# Side-chain swaps in a minibinder against adenylate kinase

The target was adenylate kinase from Candidatus Pelagibacterales, an enzyme that interconverts adenine nucleotides. The site was formed mostly by helices and partly by loops, and presented both charged and nonpolar side chains.

Target sequence: MNLVLFGPPGAGKGTQSDNITKDYNLFKVSTGDLLRDEIKKKTNLGNKIKILIDSGKFVSDEIINDLIKKIISNPKNHDRMIFDGYPRNLNQAKTFDILLNSYNLKIDSVLNLEVDKDILIKRITGRSVCSKCKKIFNDFFNPPNNNHSCLPRFLVRRPDDKAHILENRLKTYFDDTFPVLNYYKKKNILHNISASSDIGSIYKEIKDLLVSLNH

Starting minibinder, 70 residues: SRAALERERDALSRRLARIELYLEVKFGNRVDPDDAPPEVAADPLFQAAQALYVRLSDRLREVRRELAAQ

Structure prediction before any mutation:
Amino acid sequence: MNLVLFGPPGAGKGTQSDNITKDYNLFKVSTGDLLRDEIKKKTNLGNKIKILIDSGKFVSDEIINDLIKKIISNPKNHDRMIFDGYPRNLNQAKTFDILLNSYNLKIDSVLNLEVDKDILIKRITGRSVCSKCKKIFNDFFNPPNNNHSCLPRFLVRRPDDKAHILENRLKTYFDDTFPVLNYYKKKNILHNISASSDIGSIYKEIKDLLVSLNH
Amino acid sequence: SRAALERERDALSRRLARIELYLEVKFGNRVDPDDAPPEVAADPLFQAAQALYVRLSDRLREVRRELAAQ
Repeated sequence: MNLVLFGPPGAGKGTQSDNITKDYNLFKVSTGDLLRDEIKKKTNLGNKIKILIDSGKFVSDEIINDLIKKIISNPKNHDRMIFDGYPRNLNQAKTFDILLNSYNLKIDSVLNLEVDKDILIKRITGRSVCSKCKKIFNDFFNPPNNNHSCLPRFLVRRPDDKAHILENRLKTYFDDTFPVLNYYKKKNILHNISASSDIGSIYKEIKDLLVSLNH
Repeated sequence: SRAALERERDALSRRLARIELYLEVKFGNRVDPDDAPPEVAADPLFQAAQALYVRLSDRLREVRRELAAQ
């Protein structure tokens, strides 16, 4: 089973990919992990990546595709992969299909986490953290009321005006991602999952979908 | 000018994307500049990157408002 997972900032995409990876014994492929792991190896490529990242530069699609190819070429990973954060644009999606086909592989399903913008904003702006006990709360979804034993002065909140930061990130995400989602929709492998509820409920929907697709 | 604003908008978007990649590599792929676990949020490198991200996001909002007014 080869999966791709899409989701906007604040949708919980990373947590869901971890859940799927664990329960289905998949190899998680994320761009950040690939880059970090290559840096740790201290190869010539890893040292080049480190310089690019530390200086605030992009890593080229060719570097990313070379790292992806290393994963796909390993037979131990065949039909046991989930891709998180790749592909990010239409050119990557087309290159990815060509690469997979060269190993007699394909993407079986593309899972897209859909979340209302207002809910994503509430997830970010309502968040608070106790500086003493480290518990995480949300004014809209998990308030700190009588369930929190520490004094209210220990609660740390985000500034009120952070909504526009998320709005900018959402605009960039949808502008880049819409062509990719449409590409996979035309291939009849795109599945939309309502991701407006809590992590556990969303994961139950993911599992129900994978059962319906005979996984 | 409009062309100058469009160039600044695009440059800001690229800078914001590079900061996001930096955070992802340094702190993990679930770390957003506006949503981080407490131990990450306390890290001075994260705080510096987040402060820059906020300033550039504010400027991007201003540039987009000016472009929309034209």

Nothing was measured experimentally; all structures and binding effects were computational predictions. Each candidate carried one swap and was compared with the running best, initially the starting design.

1. Once D32E was made, the binder was predicted to grip the target more tightly than the starting design did. In this binder loop, Asp32 and Glu32 both lay against target Arg169 and formed a salt bridge with it. The pose shifted, however: binder Ser13 gained a hydrogen bond to target Asp176, binder Arg18 paired with target Asp61, and the contacts around target Phe58 rearranged. The longer acid may have allowed a better seating while preserving its bridge. D32E was carried forward.

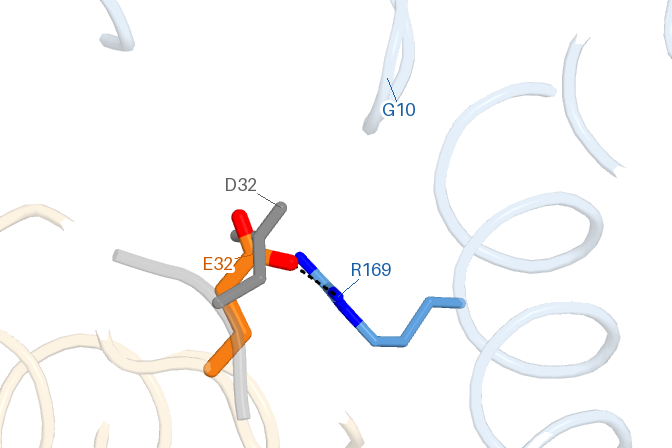
D32E beside target Gly10 and Arg169, with the old side chain in gray, the new one in orange and target residues in blue. Throughout, dashed lines are the polar contacts of just the one model drawn; a bond that most other predictions lack is treated as absent in the text.

2. The prediction for V25E was much poorer binding. Val25, in the binder's first helix, rested against target Leu35 and Ile53. Glutamate kept those neighbors and also reached target Val59, but binder Glu20 lost its salt bridge to target Arg88. Placing a charge among nonpolar residues probably cost more than the added contact returned.

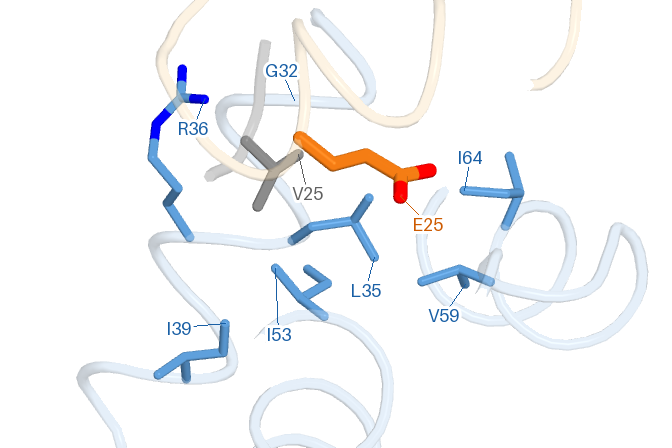
V25E with target Leu35, Ile53 and Val59.

3. The candidate containing R18Q was computed to bind with about unchanged tightness. Glutamine kept this first-helix position's contact with target Phe58 but gave up the salt bridge to target Asp61. Either that bridge contributed little, or a new hydrogen bond from binder Asn29 to target Asp33 offset it. Arg18 was retained.

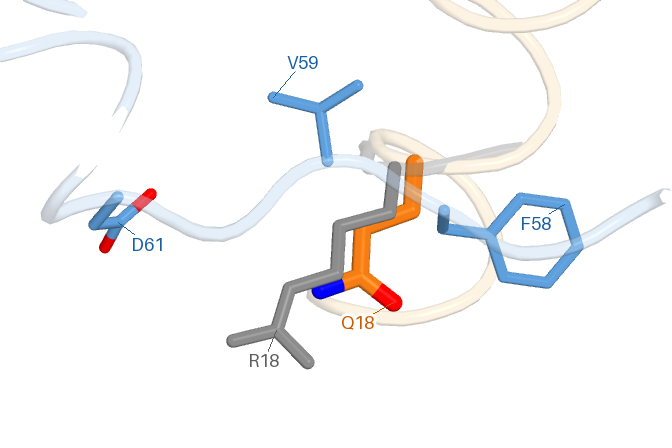
R18Q near target Phe58, Val59 and Asp61.

4. With E24H made, the binder was expected to hold the target more tightly than the running best did. Glu24, in the first helix, had formed a salt bridge with target Arg36 but also sat near the like charge of target Asp33. Histidine kept only the backbone hydrogen bond to Arg36. Elsewhere, binder Asn29 bonded to Asp33 and binder Arg64 paired with target Asp176, while binder Glu20 lost its bridge to target Arg169. Relief of repulsion plausibly outweighed the lost pairings, and E24H was carried forward.

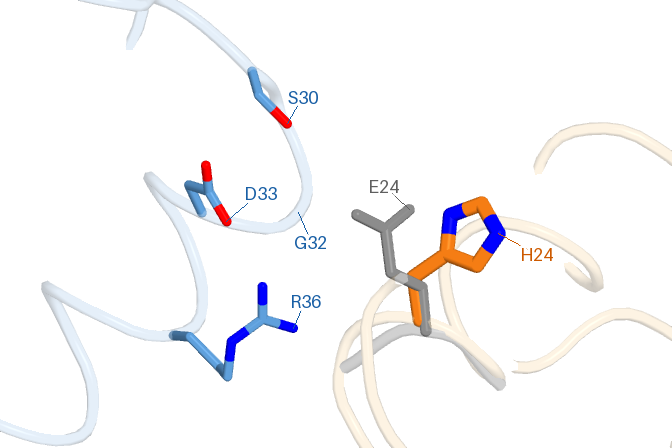
E24H with target Gly32, Asp33 and Arg36.

5. For R64Y, the computed result was poorer binding. Arg64, in the binder's third helix, formed salt bridges with target Asp175 and Asp176. Tyrosine touched target Lys171 and hydrogen-bonded to Asp175, but a neutral ring apparently could not replace a positive charge at this acidic patch.

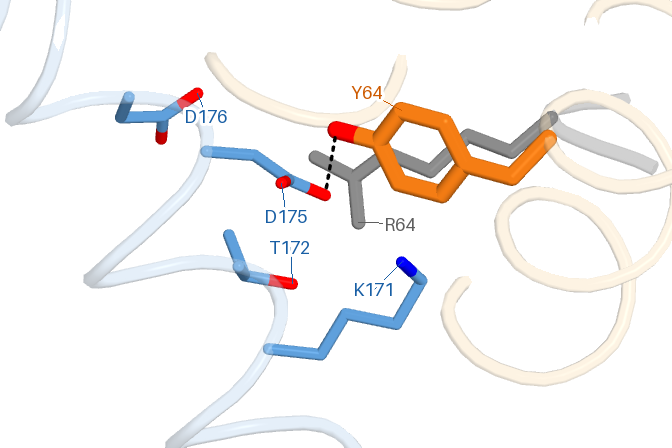
R64Y beside target Lys171, Asp175 and Asp176.

6. The sequence containing L45S was predicted to bind about as tightly as the running best. Leu45, in the third helix, only grazed target Asp54 and Gly56, and serine made no lasting contact. The position seemed peripheral, although the swap also removed the salt bridge from binder Lys26 to Asp54. It was not adopted.

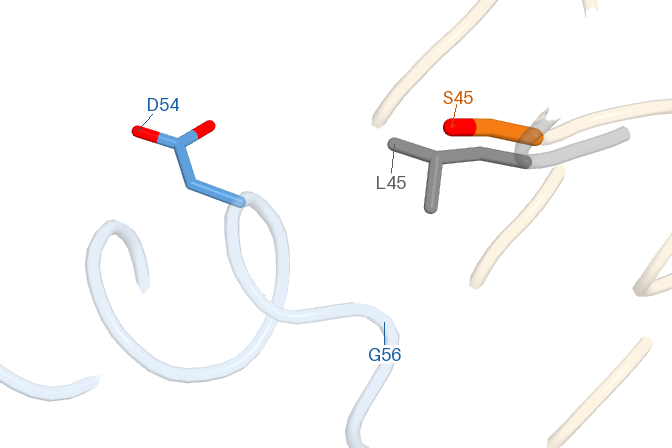
L45S with target Asp54 and Gly56.

7. Once R30L was made, the modelled grip was looser than that of the running best. Neither side chain at this binder loop position steadily touched the target, so direct contacts did not explain the result. The loop may have rearranged, since binder Asn29 lost hydrogen bonds to target Asp33 and Arg36, and binder Glu32 no longer lay against target Arg169.

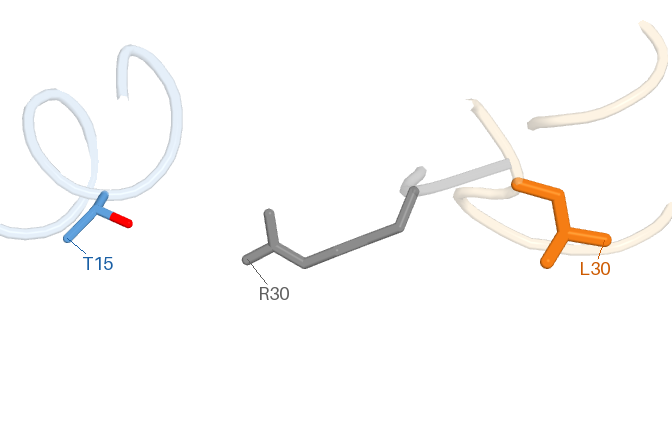
R30L shown with target Thr15.

8. The predicted outcome of V25D was far poorer binding. Binder Val25 had nestled against target Leu35 and Ile53, whereas the aspartate candidate could not be placed reliably on the target. New contacts could not be assessed, but the outcome was consistent with a nonpolar patch that disfavored acids.

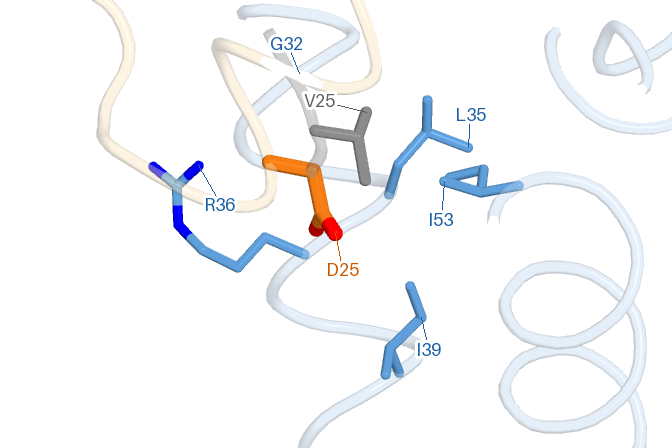
V25D with target Leu35, Arg36 and Ile53.

9. The candidate containing K26M was computed to bind more loosely. Methionine preserved this first-helix position's contact with target Ile53 but could not form lysine's salt bridge to target Asp54. Binder Tyr22 also lost its hydrogen bond to the Ile53 backbone. These losses may have contributed, but L45S had shed the same interactions without a predicted penalty, so they were not a full explanation.

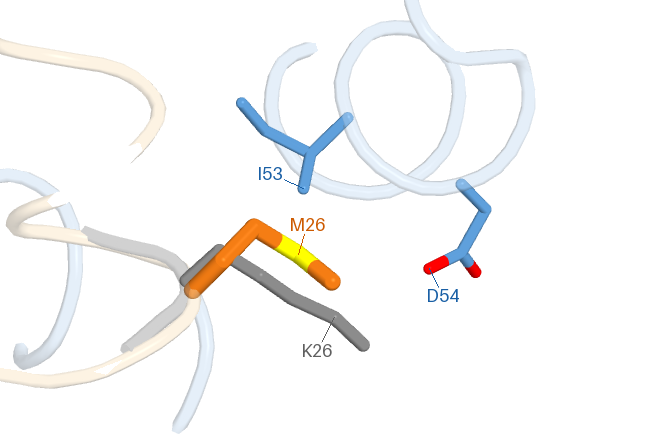
K26M beside target Ile53 and Asp54.

10. With R64K in place, the binder was predicted to grip about as tightly as the running best did. Lysine kept the contact and salt bridge with target Asp175 but lost the bridge to target Asp176. Taken with R64Y, this suggested that positive charge mattered more than arginine's particular shape. Arg64 stayed.

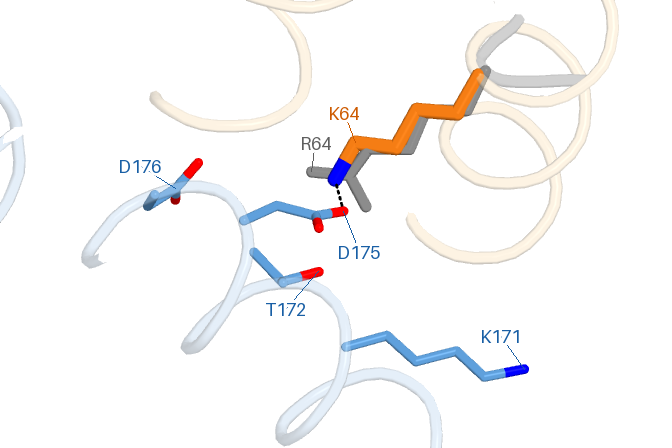
R64K near target Thr172, Asp175 and Asp176.

11. For L21H, the prediction was much poorer binding. Leu21, in the first helix, fitted against target Thr31, Leu35 and Ile64. Histidine instead lay against target Ile53 and Phe58, and neighboring binder residues Ile19 and Tyr22 lost contacts. The polar ring was probably a poor match for the largely nonpolar surface that leucine had covered.

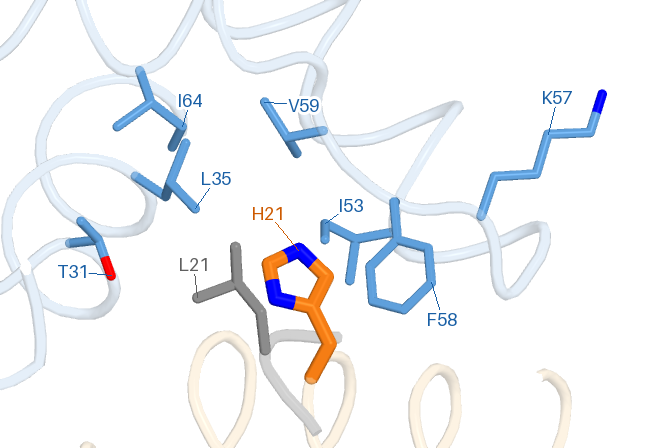
L21H among target Thr31, Leu35, Ile53, Phe58 and Ile64.

12. The sequence containing E20N was modelled as binding far more loosely. Glu20, in the first helix, formed a salt bridge with target Arg88, which the shorter, neutral asparagine exchanged for a hydrogen bond to target Arg169. Binder loop residues Asn29 and Glu32 also lost contacts. Losing the charge pair was the likely main cost.

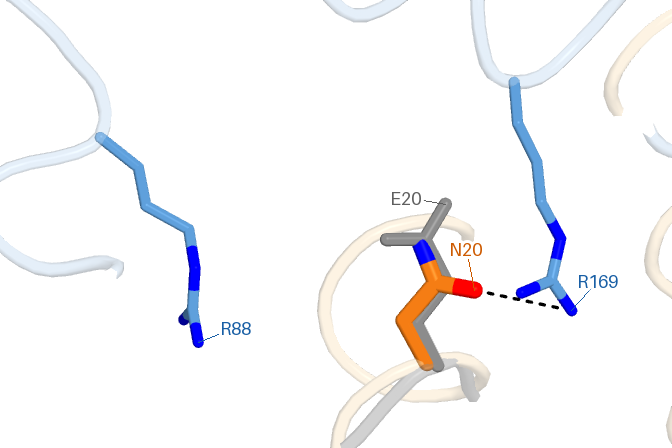
E20N with target Arg88 and Arg169.

13. Once R61Q was made, the predicted grip was tighter than that of the running best. Arg61, in the third helix, had hydrogen-bonded to target Asn168. Glutamine instead rested against target Lys171 and hydrogen-bonded to target Thr172. A neutral amide may have suited the surroundings of Lys171 better than another positive charge. R61Q was carried forward.

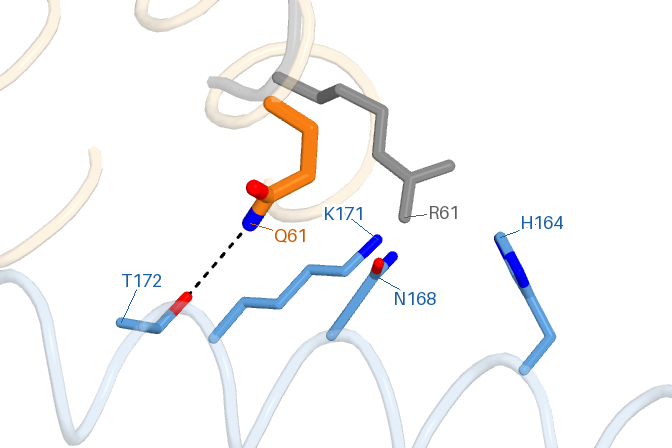
R61Q beside target Asn168, Lys171 and Thr172.

14. The computed result for V54L was essentially unaffected binding. Valine and leucine at this third-helix position both contacted target Ile165, and the extra bulk found no new partner. Val54 was kept.

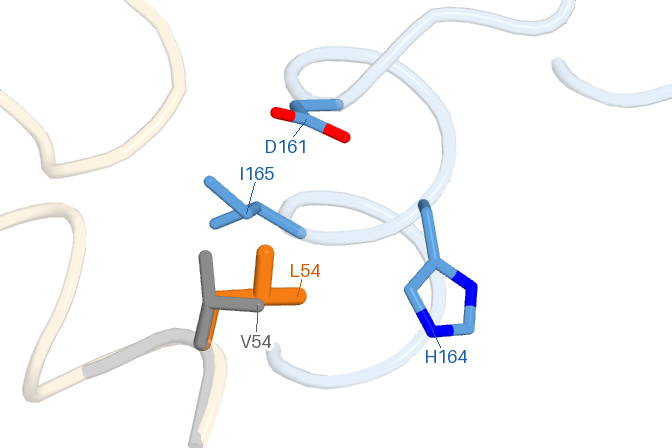
V54L near target Asp161, His164 and Ile165.

15. The candidate containing E20W was predicted to bind far more loosely. Tryptophan lay against target Arg88 but could not reproduce the salt bridge made by binder Glu20. Small and large neutral replacements had both fared badly, which pointed to a need for negative charge here.

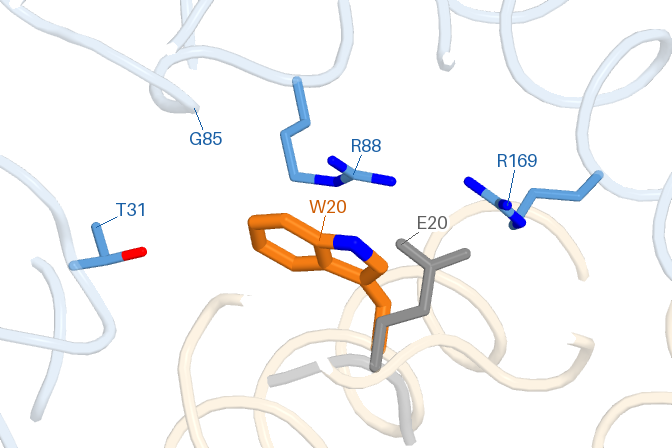
E20W with target Thr31, Arg88 and Arg169.

16. When V25D was made again, now alongside Gln61, the binder was expected to grip far more loosely than the running best did. Like valine, aspartate touched target Leu35 and Ile53, and it hydrogen-bonded to the backbone of target Arg36. That bond presumably did not repay the cost of stripping water from a charged group. Val25 remained.

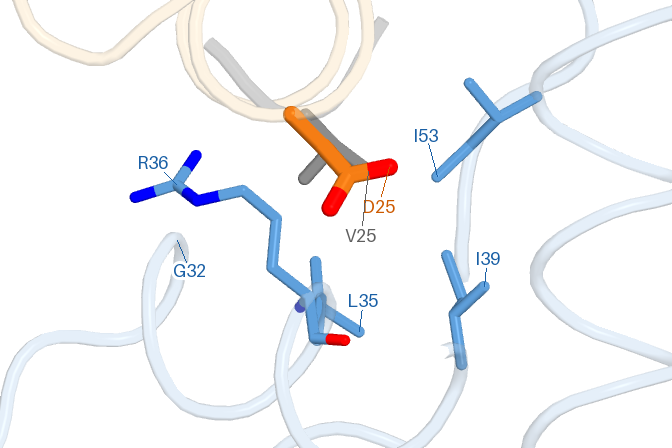
V25D among target Leu35, Arg36, Ile39 and Ile53.

The best design overall combined D32E, E24H and R61Q. It was predicted to bind far better than the starting design, and its interface was modelled with confidence.

Final sequence: SRAALERERDALSRRLARIELYLHVKFGNRVEPDDAPPEVAADPLFQAAQALYVRLSDRLQEVRRELAAQ

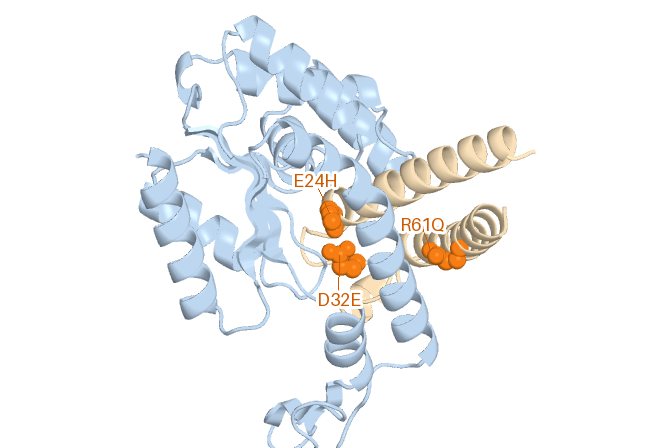
The final complex, with the target in pale blue, the binder in pale orange and side chains that differ from the start as orange spheres.

The predictions favored an interface anchored by the binder's first helix. Its most sensitive positions called for aliphatic side chains at 21 and 25, facing target Leu35, Ile53 and Ile64, and an acid at 20, facing target Arg88. Around this core, they favored binder Lys26 near target Asp54, a positive residue at 64 near target Asp175, and glutamate over aspartate at 32 beside target Arg169. Histidine was preferred to glutamate at binder position 24, near target Asp33, and glutamine to arginine at 61, near target Lys171. Binder positions 18, 45 and 54 tolerated the swaps tried. The predictions argued most strongly against an acid at binder position 25, histidine at 21 and loss of the charge at 20, and also disfavored replacing loop residue Arg30 with leucine.